The target is a single-stranded DNA-binding protein from the Terrabacteria group, possibly just one domain of it. The site is a surface of beta strands and adjoining loops, addressed here by a 63-residue helical minibinder. All structures and binding outcomes are computational estimates, and none has been measured.

Target sequence: MLNKVILIGRLTRDPDYRSTPSNVSVCTFTLAVDRNFTNQQGEREADFIPIVTWRNLADTCHRYLSKGRLVAVSGRLQTRSYEGNDGQKRYVTEVVADEVRFLERSTTSTQGEGFPHNPAGSSPAPGFEPIDEEDDELPF

Starting binder: MTLEEWRAEFYGIAKQYPELTAWTVSEKEIEEEYDNGNAPEASAKAMSEVADYVMKKYFPGYQ

Folding the sequences together gives this model.
């Protein structure tokens, strides 16, 4: 019925990218989502949420995301299980994303990188809303 | 074909893919596949391959 997840967090490492046998793009990454408290050791705890993207969103994530980038992800929650050889069920929960929004501008490393739209003119690309800086024009 | 007809055909075909048994398909994914002109069978196969990859990634003993 209703299944919607909205998360803000940082990538724990660079995304994994793969093309399936039918040439479907798949890109996965893990978000660290901070809990709003610290433990007895003074450390902030985080939840580590697996994110799955596919088709065009996967291509975009593979191209523009890297370890430490701050993103907002919306999608749906899935819980999957598998019964191992020992007869024990194991569960994995992931978010299948339908939108990934980049919440930080590029750290200036997009100079000379020709986005398909006009990076020097800062004209908005079709289907993309400007966010903070005209140089940080990602297709989402 | 209407989106409702497409959805019905897609789910009918998806039953043939065991990888999709535990894969919840969103309405946004259905709408995007339909709007892009993908056939229901092609979309079911594509999603089954994505589901298979994700299962193998998170369950290394899954074969």
């Amino acid at each position: 019925m209703l299944n919607k997840v909205i998360l803000i967090g940082r990538l724990t490492r660079d995304p994994d990218y793969r093309s399936t046998p039918s040439n479907v793009s798949v890109c996965t990454f893990t978000l660290a989502v901070d809990r709003n408290f610290t433990n007895q050791q003074g450390e902030r705890e985080a939840d580590f949420i697996p994110i799955v993207t596919w088709r065009n969103l996967a291509d975009t994530c593979h191209r523009y995301l890297s370890k430490g980038r701050l993103v907002a992800v919306s999608g749906r929650l899935q819980t999957r299980s598998y019964e191992g050889n020992d007869g024990q069920k194991r569960y994995v929960t992931e978010v299948v994303a339908d939108e990934v929004r980049f919440l930080e501008r590029s750290t200036t490393s997009t100079q000379g990188e020709g986005f398909p739209h006009n990076p020097a003119g800062s004209s908005p690309a079709p289907g993309f809303e400007p966010i903070d800086e005209e140089d940080d024009e990602l297709p989402f | 074909m209407t989106l409702e007809e497409w959805r019905a055909e897609f789910y009918g075909i998806a039953k043939q893919y065991p990888e999709l048994t535990a894969w919840t398909v969103s309405e946004k994914e259905i709408e995007e596949e339909y709007d892009n002109g993908n056939a229901p069978e092609a979309s079911a196969k594509a999603m089954s391959e994505v589901a298979d990859y994700v299962m193998k990634k998170y369950f290394p003993g899954y074969q």

Each variant is built on and compared with the template, the best design up to that point.

## Variant 1

Problem: What does S43D, in the binder's fourth helix, do?

Solution: The predicted effect is negative. Ser43 only grazes the target's Arg55, and although aspartate might seem a natural partner for arginine, the variant has no reliable pose. So faint a contact does not explain the loss.

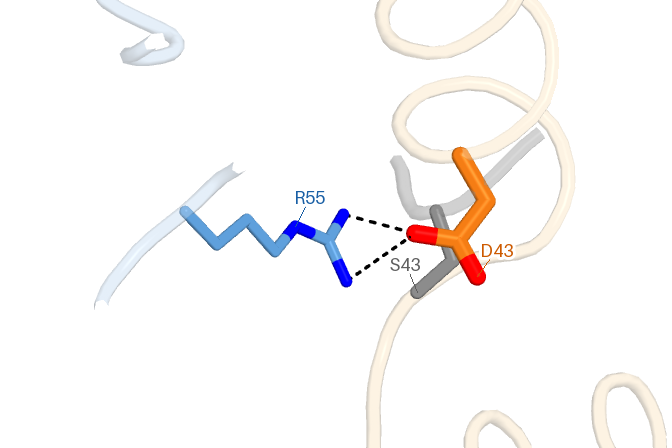
S43D beside the target's Arg55, with the old side chain gray, the new one orange and target residues blue. The close-ups each come from a single predicted structure, whose polar contacts are dashed; only those that persist from model to model count as bonds in the text.

## Variant 2

Problem: How do K28R in the third helix and Y58F in the fourth fare together?

Solution: Their predicted effect is neutral. Arg28 only brushes the target's Asp98, which lysine rested against. Phe58 keeps the target's Pro50 and trades Val92 for Thr28, suggesting that the tyrosine hydroxyl is dispensable. The template stays.

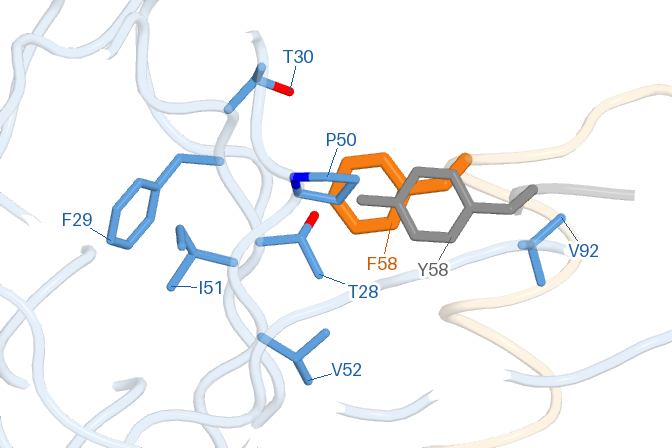
Y58F among the target's Thr28, Pro50, Val52 and Val92.

## Variant 3

Problem: What follows from V50I with Y53E, both in the fourth helix?

Solution: The predicted effect is strongly negative. In the template, Val50 lies against the target's Val26 and Trp54, and Tyr53 against its Arg18 and Val26. The variant cannot be placed with confidence. Replacing a broad ring with a charge beside Val26 is a plausible cause, but the swaps are not separated.

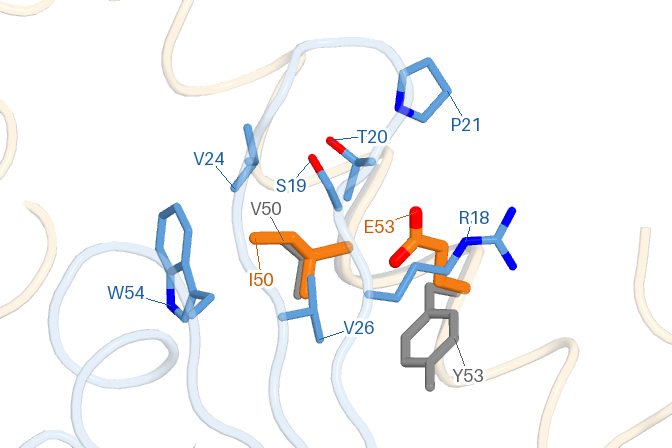
V50I and Y53E, laid onto the earlier pose, near the target's Arg18, Val24, Val26 and Trp54.

## Variant 4

Problem: What if K28R is paired with V50N?

Solution: A large negative effect is predicted, and no dependable pose emerges. K28R was tolerated in variant 2, so suspicion falls on Asn50. Its polar amide would face the target's Val26 and Trp54, a surface better suited to valine's hydrocarbon.

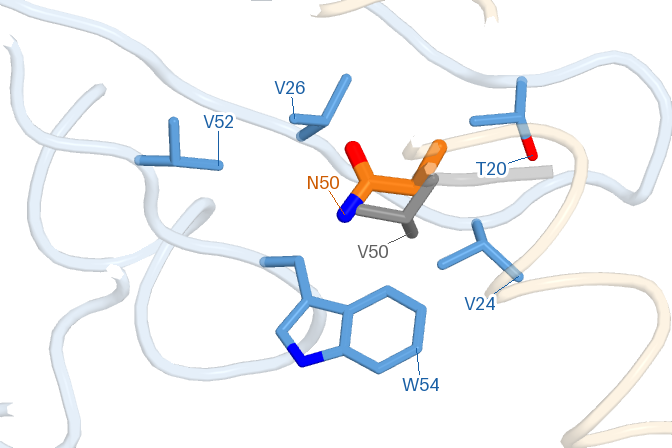
V50N by the target's Val24, Val26, Val52 and Trp54.

## Variant 5

Problem: What does Y58R do alone?

Solution: The prediction is essentially unchanged. Arg58 keeps the target's Pro50 and gives up Val92, adding a hydrogen bond to its Ile51 backbone and a salt bridge to its Glu94. Meanwhile the binder's Phe59 loses the target's Ser81 and Arg90. Gains and losses may cancel, and the swap is not kept.

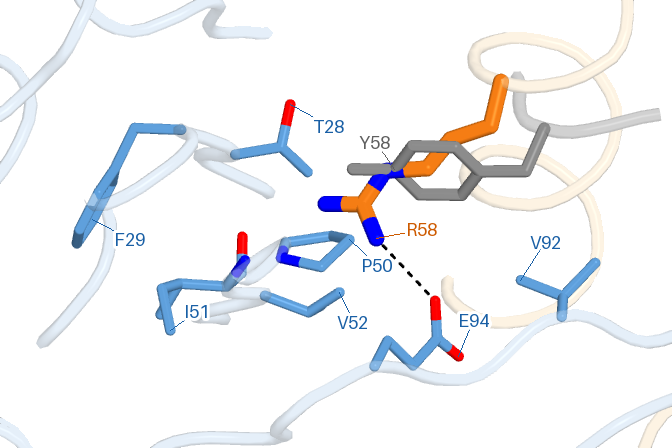
Y58R with the target's Pro50, Ile51, Val92 and Glu94.

## Variant 6

Problem: How does V54L, in the fourth helix, compare?

Solution: Here the predicted effect is positive, and this variant becomes the template. Like valine, leucine sits against the target's Val52 and Arg80, and its extra carbon may fill the space better. Nearby, the binder's Trp23 exchanges the target's Gln78 for Trp54, while the binder's Ala22 gains a backbone hydrogen bond to Gln78.

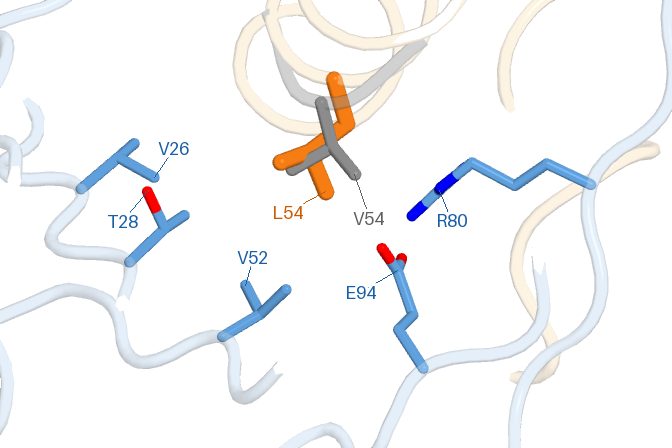
V54L next to the target's Val52, Arg80 and Glu94.

## Variant 7

Problem: What happens with L54D at the same position?

Solution: The predicted effect is sharply negative. Aspartate forms a salt bridge with the target's Arg80, but also sits against its nonpolar Val52 and close to its negative Glu94. The bridge apparently cannot repay the repulsion and the lost hydrophobic packing.

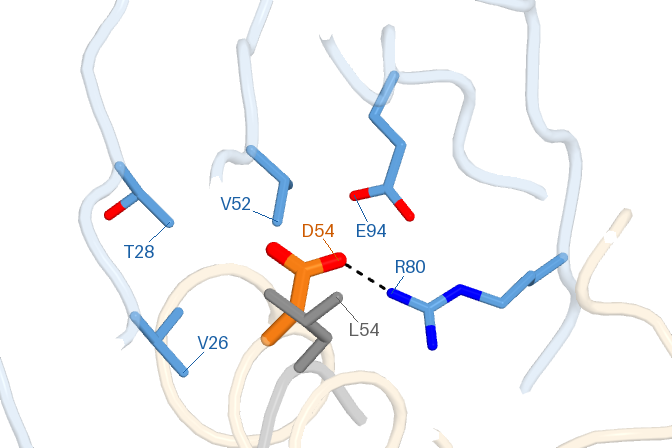
L54D among the target's Val52, Arg80 and Glu94.

## Variant 8

Problem: What comes of K28Y with E49K, a fourth-helix swap?

Solution: Together they have a strongly negative predicted effect. Tyr28 still touches the target's Asp98 but cannot make lysine's salt bridge. Glu49 hydrogen-bonds to the target's Thr20 and Ser22 and rests on Pro21, whereas Lys49 hardly reaches Ser22. Losing that network looks the greater cost, though either swap may contribute.

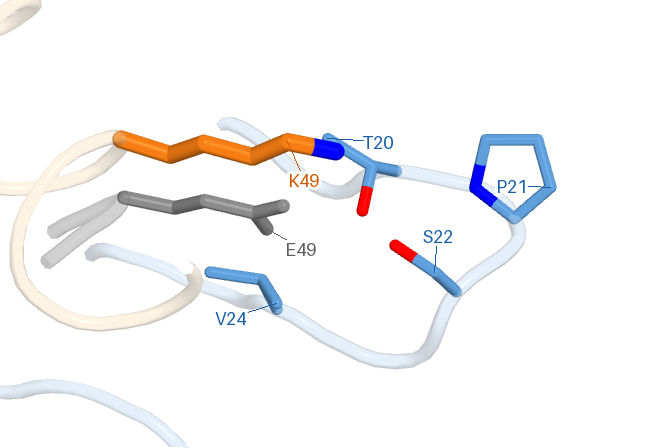
E49K at the target's Thr20, Pro21 and Ser22.

## Variant 9

Problem: How do E49R and M55W, both in the fourth helix, perform?

Solution: The predicted effect is heavily negative, with the pose left uncertain. Arginine cannot accept the hydrogen bonds that Glu49 takes from the target's Thr20 and Ser22. Tryptophan may also crowd the target's Arg80 and Tyr82, where flexible Met55 lies. Neither swap can be blamed alone.

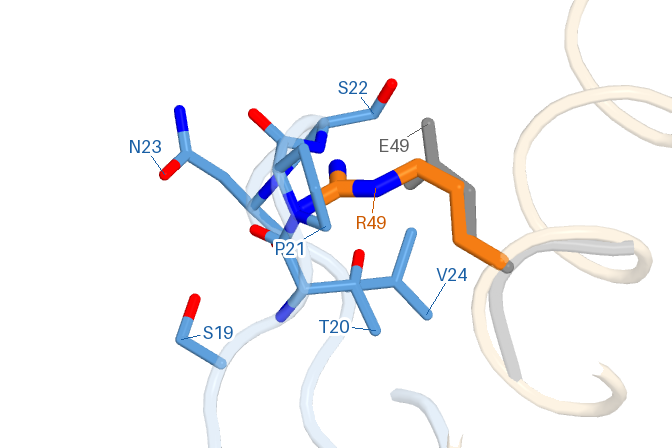
E49R, laid onto the earlier pose, by the target's Thr20, Pro21 and Ser22.

## Variant 10

Problem: What do W23A and V25D do in the loop after the second helix?

Solution: Their predicted effect is negative. Trp23 spreads across the target's Trp54, Arg80 and Val96, while alanine only skims Gln78 and Arg80. The binder's Ala22 also loses its bond to Gln78. Binder position 25 scarcely meets the target's Arg76 either way, so the missing ring is the likelier cause.

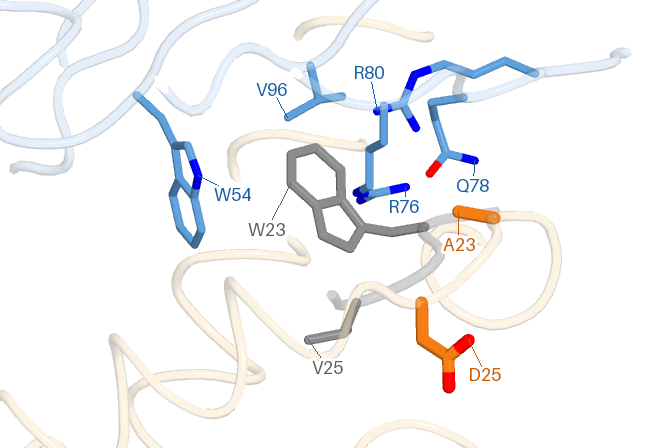
W23A and V25D near the target's Trp54, Arg76, Gln78, Arg80 and Val96.

## Variant 11

Problem: What results from N38R, in a loop, together with L54F?

Solution: The result is a large negative predicted effect. Asn38 is barely in contact with the target's Arg55, but Arg38 presses a like charge against it. Phe54 keeps the target's Val52 and trades Arg80 for Pro50 and Glu94, while the binder's Trp23 loses the target's Trp54. Repulsion, excess bulk or both could be responsible.

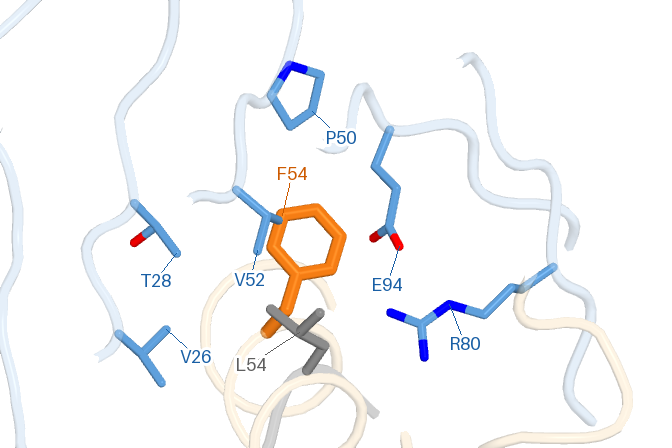
L54F among the target's Pro50, Val52, Arg80 and Glu94.

## Variant 12

Problem: What does Y53K do by itself?

Solution: Its predicted effect is strongly negative. Tyrosine's packing against the target's Arg18 and Val26 disappears, lysine finds no lasting partner, and the binder shifts. With variant 3, this suggests that the ring matters and that neither charge can replace it.

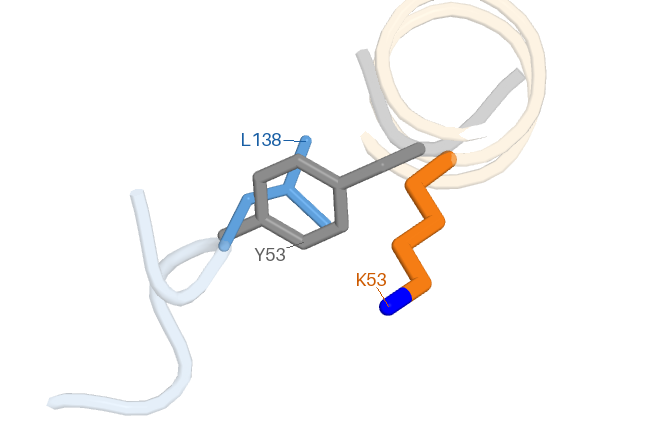
Y53K, with the old binder laid onto the new pose and the target's Leu138 drawn.

## Variant 13

Problem: How does A51N, in the fourth helix, fare?

Solution: The predicted effect is about nil, so the template stands. Alanine only just touches the target's Arg80, and asparagine hydrogen-bonds to it. The new bond may merely replace one that these polar groups would make with water.

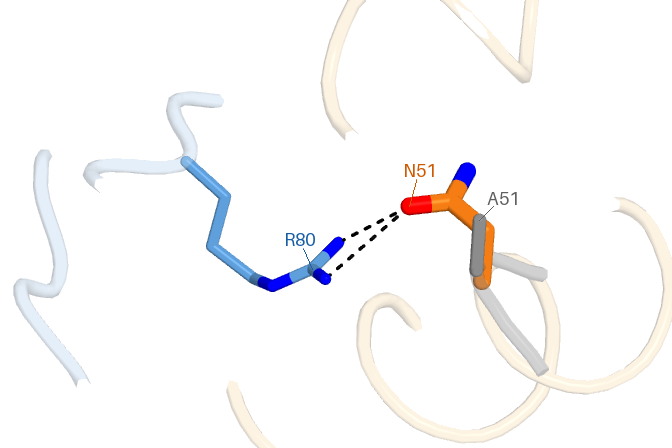
A51N beside the target's Arg80.

## Variant 14

Problem: What happens when V50I and Y58R are combined?

Solution: The pair has a positive predicted effect, and both swaps enter the template. Ile50 retains the target's Val26 and Trp54 and reaches Val24 too. Arg58 rests on the target's Val92, as tyrosine did, without the salt bridge of variant 5. Fuller hydrophobic packing by Ile50 is the likelier gain, though it is not isolated. This also points to Y53E as the trouble in variant 3.

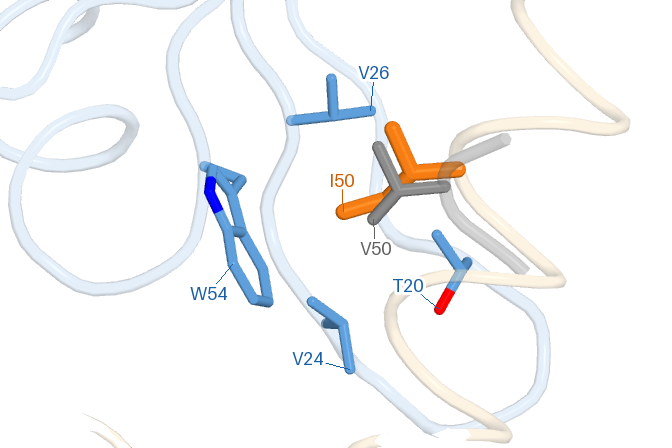
V50I against the target's Val24, Val26 and Trp54.

## Variant 15

Problem: What does shortening a third-helix acid with E29D do?

Solution: The predicted effect is positive, and the swap is carried forward. Aspartate preserves the packing on the target's Trp54 and the salt bridge to its Arg76, to which the binder's Ser26 now hydrogen-bonds. However, Asp29 lies near the target's like-charged Asp98, and the binder's Lys28 loses its bridge there. A better fit around Arg76 may outweigh these costs.

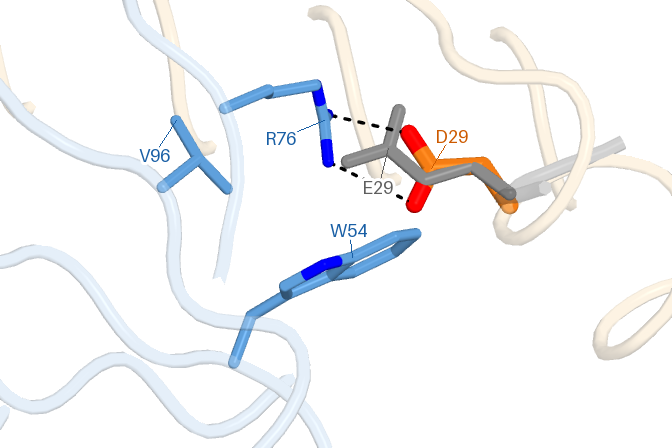
E29D with the target's Trp54, Arg76 and Val96.

## Variant 16

Problem: How do E32D, in the third helix, and F59W, in the tail loop, compare?

Solution: A positive effect is predicted, and both join the template. Binder position 32 has no steady contact before or after. Phe59 covers the target's Tyr82, Arg90 and Val92, and tryptophan extends this to Arg80, Ser81 and Tyr91, although the binder's Arg58 leaves Val92. The broader ring probably supplies the gain, but it is not tested alone.

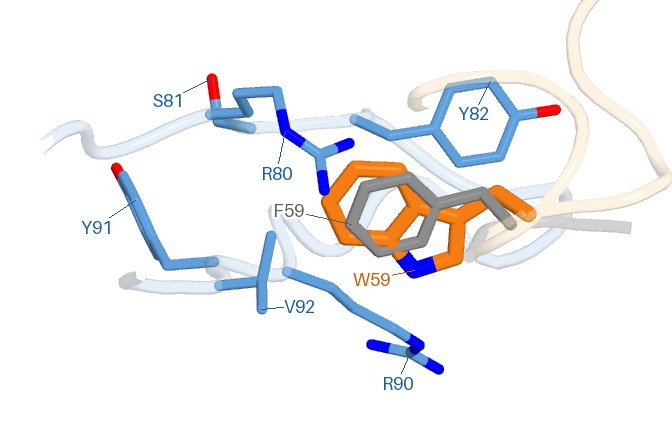
F59W across the target's Arg80, Ser81, Tyr82, Arg90, Tyr91 and Val92.

## Variant 17

Problem: What follows from the loop swap T24S with L54A?

Solution: The predicted effect is strongly negative. Ser24 keeps threonine's backbone hydrogen bonds to the target's Arg76 and Gln78. Ala54 still touches the target's Val52 but loses its backbone bond to Arg80. The binder's Trp23 also leaves the target's Trp54, and its Trp59 leaves Arg80 and Ser81. An underfilled space at binder position 54 is the more plausible cause.

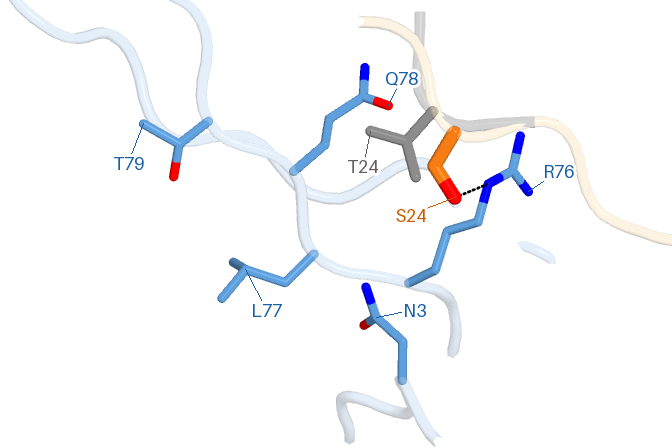
T24S alongside the target's Arg76, Leu77 and Gln78.

## The resulting design

The best design is variant 16, carrying E29D, E32D, V50I, V54L, Y58R and F59W. Its predicted binding is far better than the start's, and its interface is modelled with confidence.

Final binder: MTLEEWRAEFYGIAKQYPELTAWTVSEKDIEDEYDNGNAPEASAKAMSEIADYLMKKRWPGYQ

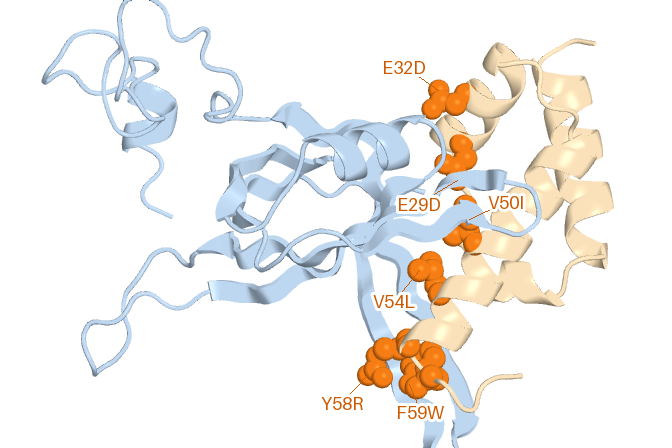
The whole final complex, with the target pale blue, the binder pale orange and side chains that differ from the start as orange spheres.

## What this target wants

The predictions favor a nonpolar core on the binder's fourth helix: isoleucine at 50 over the target's Val24, Val26 and Trp54, tyrosine at 53 against its Arg18 and Val26, and leucine at 54 on its Val52. They also favor large rings on either side, with the binder's Trp23 by the target's Trp54 and Val96, and its Trp59 by Tyr82 and Val92.

Around this core, the favored polar contacts join the binder's Glu49 to the target's Thr20 and Ser22, and its Ser26 and Asp29 to Arg76. The backbone of binder residue 24 bonds to Arg76 and Gln78 as well. Binder position 58 tolerates tyrosine, phenylalanine or arginine, and 51 takes alanine or asparagine.

The predictions disfavor aspartate at binder positions 43 and 54, and lysine at 53. Paired swaps also caution against glutamate at 53, asparagine at 50, a positive charge at 38 or 49, alanine at 23, and a much smaller or larger residue at 54. A new salt bridge or hydrogen bond does not by itself ensure a predicted gain, especially where it displaces hydrophobic packing.